The target is a bacterial L-rhamnose mutarotase, an enzyme that interconverts the anomers of L-rhamnose.

Target sequence: MKRKASIMFVHQDKYEEYKQRHDDIWPEMAEALKAHGAHHYSIFLDEETGRLFAYLEIEDEEKWRKMADTEVCQRWWKSMAPLMKTNSDFSPVAIDLKEVFYLD

The site is largely helical, taking in the region around Gln20 to Glu28, the stretch from Ala68 to Pro82, and a loop from Lys85 to Ser91. The binder is an antibody Fv.

Starting design: VH: QVQLLESGGKLVKPGGSLRLSCAASGFTFSDSSMIWIRQAPGKGLEWISYIFGRSNVKIYADSLMGRFTISRDNAKNSLYLQMNSLRTEDTAVYYCARDSFNNDDDDDTPEYSVHWGQGTLVTVSS VL: DIVMTQSPLSLPVTPGEPASISCRSSQSLLGSGGTTLVEWYLQKPGQSPQLLIYLTSYRASGVPDRFSGSGSGTDFTLKISRVEAEDAGVYYCMQFSPYGYTFGGGTKVEIK

Antibody residues are marked VH or VL and numbered sequentially along each chain, while unmarked residues belong to the target. All structures and outcomes are predictions, with no experiment behind them. Each variant is built on and compared with the baseline, the best design so far.

VL p.Ser32Asn, in CDR-L1, is computed to be neutral. The serine has no stable contact, whereas the asparagine hydrogen-bonds to Trp26 through its backbone. That bond brings no evident advantage, and the serine stays.

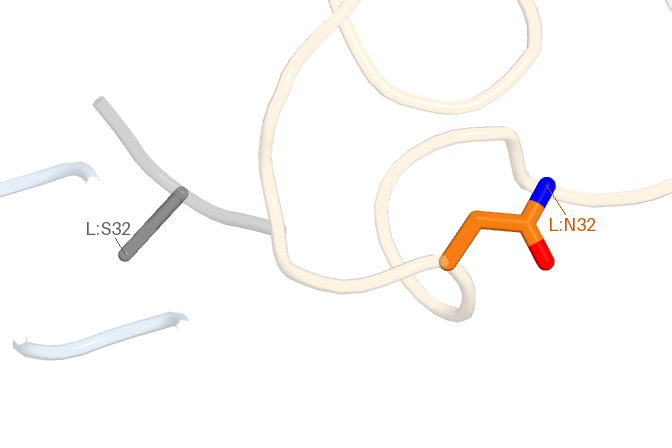
VL p.Ser32Asn with the old binder overlaid on the new pose, old side chain gray and new orange; target residues, blue elsewhere, are too distant to draw. Only one of the repeated predictions is pictured each time, with dashes for its possible hydrogen bonds; a bond that most other predictions lack is treated as absent in the text.

VL p.Phe96Arg, in CDR-L3, is computed to be unfavorable and is dropped. The phenylalanine rests against Arg75 and Lys78, and with arginine the binder cannot be placed reliably. A positive charge is probably a poor substitute for a ring beside these basic side chains.

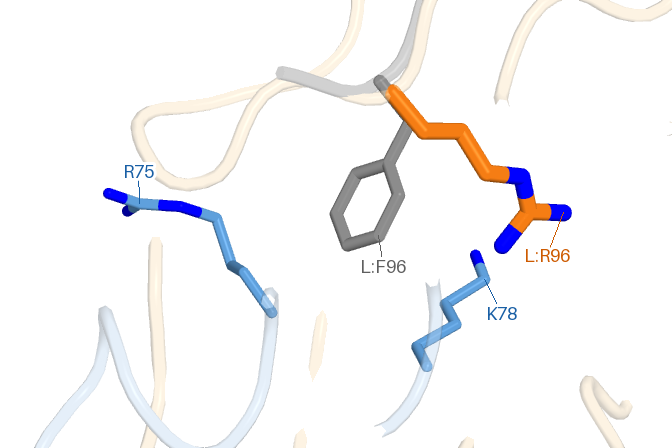
VL p.Phe96Arg overlaid on the earlier pose, with Arg75 and Lys78.

In the same loop, VL p.Pro98Lys is computed to be favorable and enters the baseline. The proline touches Trp26 and makes a backbone hydrogen bond to Arg75. The lysine instead lies against Glu28, where opposite charges may help, although no salt bridge is seen. Contacts also move elsewhere: VH Tyr112 gains Phe90, while VH Phe52 and VH Ile59 lose Arg75.

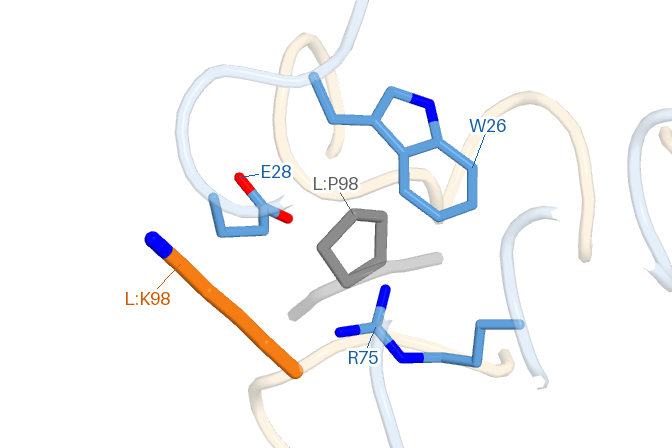
VL p.Pro98Lys with Trp26, Glu28 and Arg75.

Together, VH p.Phe101Tyr, VL p.Gly33Asp and VL p.Thr56Asn are computed to be favorable, and all are carried forward. In CDR-H3, the tyrosine keeps the phenylalanine's packing on Ala81 and Phe90, trades Pro82 for Thr86, and adds a backbone-to-backbone hydrogen bond with Ser88. In CDR-L1, where glycine only grazes Trp26 and Arg75, the aspartate settles against Arg21, Asp24 and Trp26. It forms a salt bridge with Arg21, a hydrogen bond to Trp26, and backbone hydrogen bonds to Gln20 and Asp24. VL position 56, in CDR-L2, has no lasting contact either way. The aspartate looks the likeliest contributor, but this variant cannot separate the three.

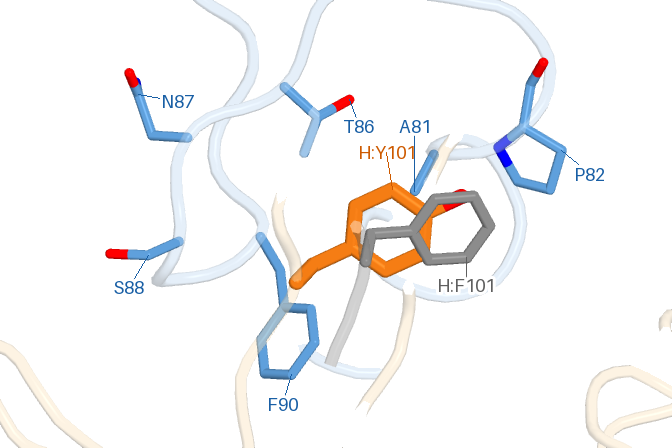
VH p.Phe101Tyr with Ala81, Pro82, Thr86, Ser88 and Phe90.

VH p.Tyr101Val is computed to make little difference, so the tyrosine remains. Valine keeps the Ser88 backbone bond and the Phe90 contact, and packs on Ser88 in place of Ala81 and Thr86. An aromatic ring appears dispensable here.

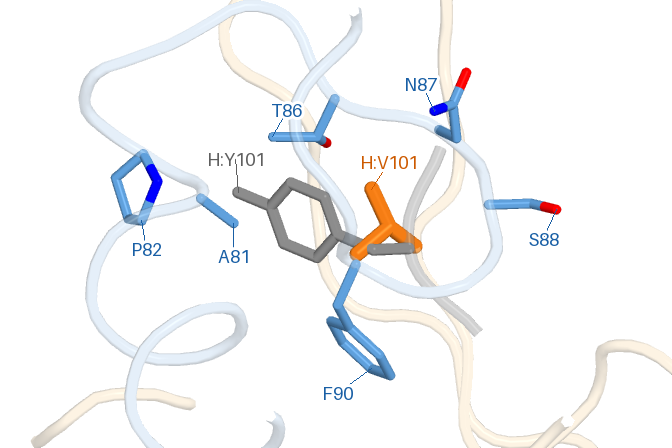
VH p.Tyr101Val with Ala81, Thr86, Ser88 and Phe90.

VL p.Asp33Ile is computed to be unfavorable and is set aside. The aspartate's salt bridge and hydrogen bonds give way to packing on Glu16, and the binder shifts on the target. A nonpolar side chain seems unable to hold CDR-L1 in the same place.

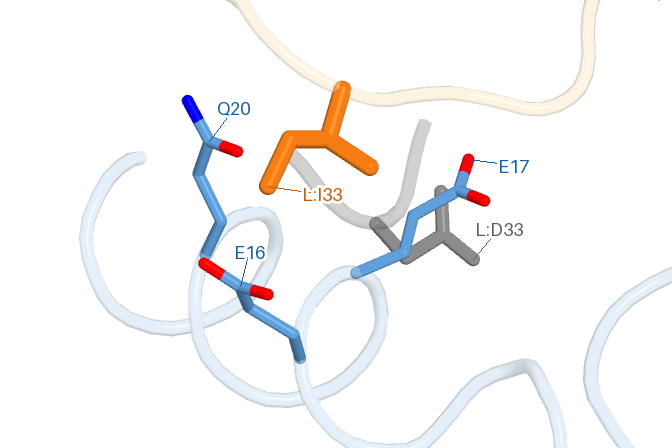
VL p.Asp33Ile with Glu16, Glu17 and Gln20, the old binder overlaid on the new pose.

Nearby in CDR-L1, VL p.Gly31Ala is computed to be favorable and joins the baseline. Glycine only brushes Trp26, whereas alanine packs against it, plausibly because the methyl group offers the indole a small nonpolar surface. VH Arg54 also gains a hydrogen bond to Ser91.

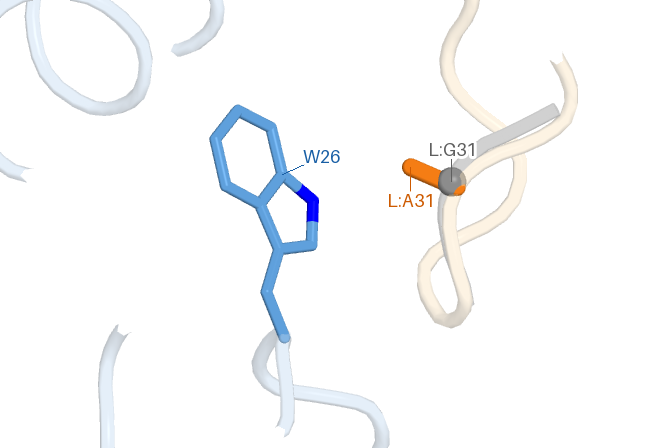
VL p.Gly31Ala with Trp26.

The pairing of VH p.Ser33Asn in CDR-H1 with VH p.Val57Thr in CDR-H2 is computed to be favorable, and both are kept. The asparagine just reaches Gln74 and Asp89, where serine has no regular contact, and the threonine touches Asp69 more lightly than valine does. VH Tyr101 gains packing on Ser88. These small differences neither explain the result clearly nor show which change matters.

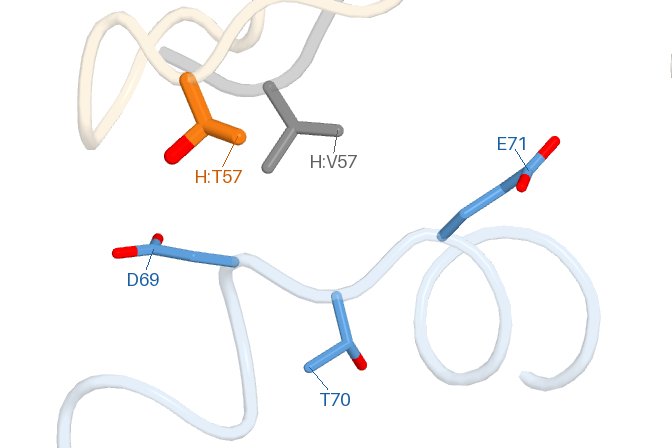
VH p.Val57Thr with Asp69, Thr70 and Glu71.

VL p.Asp33Leu is computed to be strongly unfavorable and is discarded. Leucine contacts only Gln20, giving up the network with Arg21, Asp24 and Trp26, and VL Ala31 loses Trp26 as well. Since leucine roughly resembles aspartate in shape, the missing charge and hydrogen bonding are the probable cause.

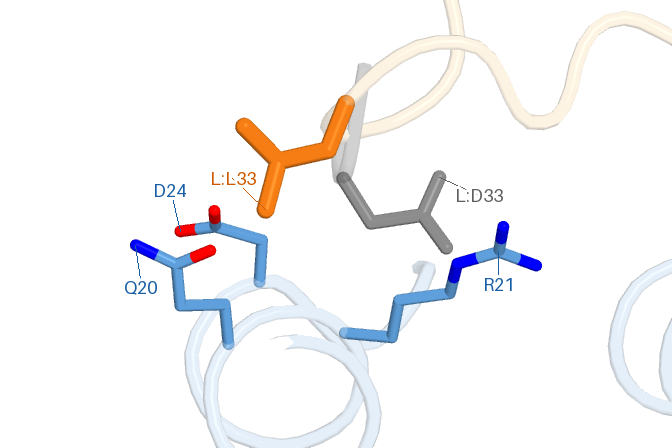
VL p.Asp33Leu with Gln20, Arg21 and Asp24, the old binder overlaid on the new pose.

VL p.Leu30Gln, in CDR-L1, is computed to be neutral and leaves the baseline unchanged. Neither side chain engages the target consistently, which may explain the tolerance.

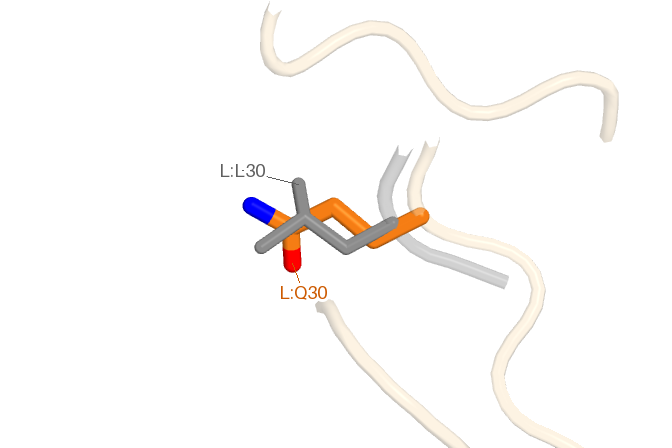
VL p.Leu30Gln, with no target residue near enough to draw.

A variant combining VH p.Phe52Tyr, VH p.Ile59Trp and VL p.Asp33Glu is computed to be strongly unfavorable, and none is retained. In CDR-H2, the tyrosine keeps Gln74 but loses the phenylalanine's contacts with Asp69 and Thr70, while tryptophan meets Glu71 as isoleucine does. The glutamate loses the aspartate's network and merely skims Trp26 and Arg75, and VL Ser32 loses its bonds to the backbone of Asp24 and Ile25. Side-chain length may therefore matter along with charge, though the VH changes could share the blame.

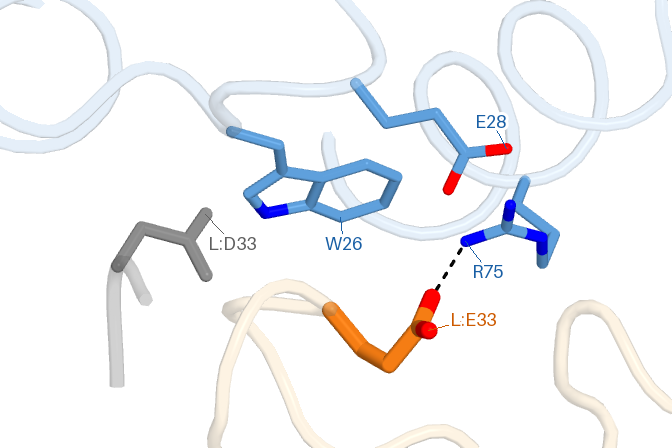
VL p.Asp33Glu with Trp26, Glu28 and Arg75, the old binder overlaid on the new pose.

In CDR-H2, VH p.Arg54Ala is computed to be strongly unfavorable, so the arginine stays. It forms a salt bridge with Asp89 and a hydrogen bond to Ser91. A methyl group can supply neither, and the variant has no dependable placement, suggesting that the arginine anchors the binder to this target loop.

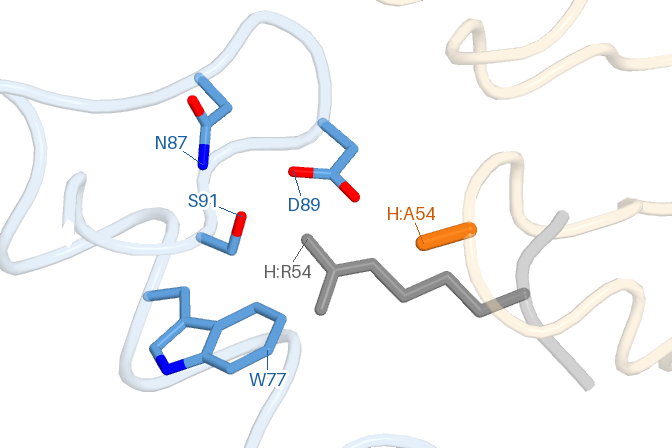
VH p.Arg54Ala with Trp77, Asn87, Asp89 and Ser91.

VL p.Ser97Thr, in CDR-L3, is computed to have little effect and is not adopted. Both residues lightly touch Arg75, and threonine also grazes Glu71, consistent with a peripheral position.

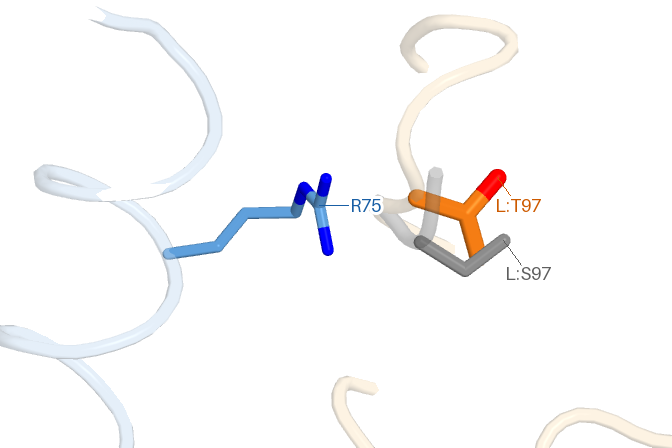
VL p.Ser97Thr with Arg75.

In CDR-L2, VL p.Leu55Met is computed to be neutral, and the leucine remains. Methionine preserves the packing on Ser79 and Pro82, as might be expected of a similarly sized nonpolar side chain.

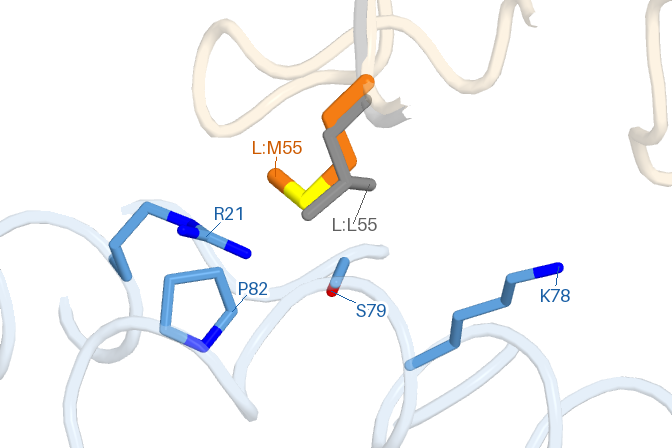
VL p.Leu55Met with Arg21, Lys78, Ser79 and Pro82.

Made together in CDR-L1, VL p.Ala31Gly, VL p.Asp33Asn and VL p.Thr35Val are computed to be unfavorable and are dropped. Glycine loosens the contact with Trp26. Asparagine keeps hydrogen bonds to Asp24 and Trp26 but replaces the Arg21 salt bridge with a bond to that residue's backbone. Valine retains the threonine's packing on Arg21 and adds Ser79. Undoing the alanine probably costs something, as may the lost charge, but their shares are unresolved.

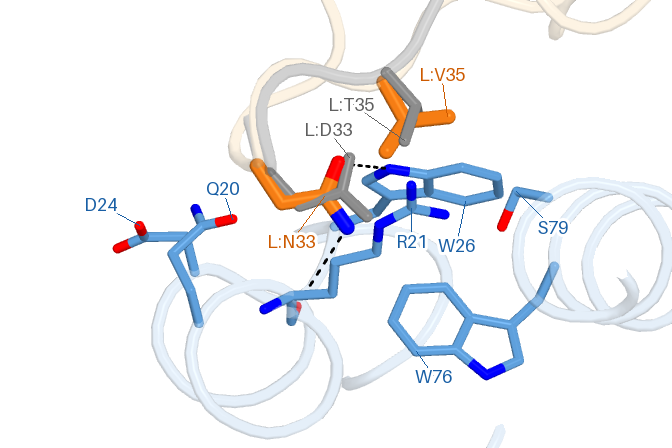
VL p.Asp33Asn and VL p.Thr35Val with Gln20, Arg21, Asp24, Trp26 and Ser79.

VL p.Leu55Asn is computed to be unfavorable, and the baseline stands. Asparagine exchanges the packing on Ser79 and Pro82 for a hydrogen bond to the Lys78 backbone. Given that methionine is tolerated, nonpolar contact seems worth more here than that bond.

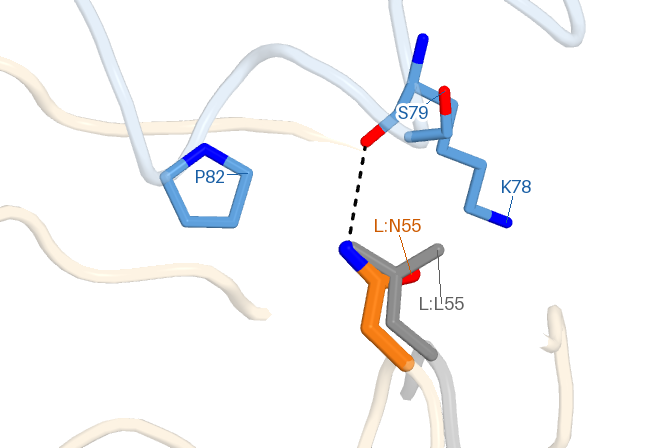
VL p.Leu55Asn with Lys78, Ser79 and Pro82.

The best design carries p.Ser33Asn, p.Val57Thr and p.Phe101Tyr in VH, and p.Gly31Ala, p.Gly33Asp, p.Thr56Asn and p.Pro98Lys in VL. It is computed to be far more favorable than the start, with a confidently predicted interface.

Final design: VH: QVQLLESGGKLVKPGGSLRLSCAASGFTFSDSNMIWIRQAPGKGLEWISYIFGRSNTKIYADSLMGRFTISRDNAKNSLYLQMNSLRTEDTAVYYCARDSYNNDDDDDTPEYSVHWGQGTLVTVSS VL: DIVMTQSPLSLPVTPGEPASISCRSSQSLLASDGTTLVEWYLQKPGQSPQLLIYLNSYRASGVPDRFSGSGSGTDFTLKISRVEAEDAGVYYCMQFSKYGYTFGGGTKVEIK

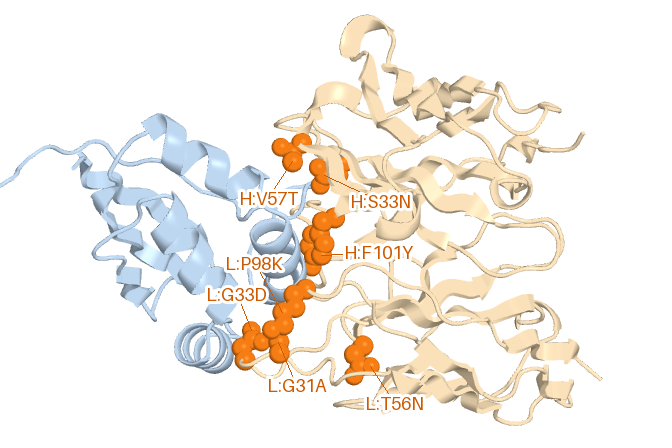
The final complex, target pale blue and binder pale orange, with side chains that differ from the start as orange spheres.

Against this target, the predictions favor complementary charges on separate parts of the site: a short acidic side chain at VL 33 for Arg21 and Trp26, and arginine at VH 54 for Asp89 and Ser91. They also favor lysine at VL 98 near Glu28. For nonpolar packing, they favor alanine at VL 31 on Trp26, phenylalanine at VL 96 on Arg75 and Lys78, and leucine or methionine at VL 55 on Ser79 and Pro82. VH 101 accepts tyrosine or valine, both of which meet Phe90 and bond to the Ser88 backbone. The modelled interface also includes VH Phe52 packing and a salt bridge from VH Asp99 to Lys78, neither tested alone.

The predictions argue against aliphatic side chains at VL 33, arginine at VL 96, asparagine at VL 55 and truncation of VH Arg54. Even glutamate and asparagine at VL 33 warrant caution, although both are computed to be unfavorable only in variants that carry other changes too.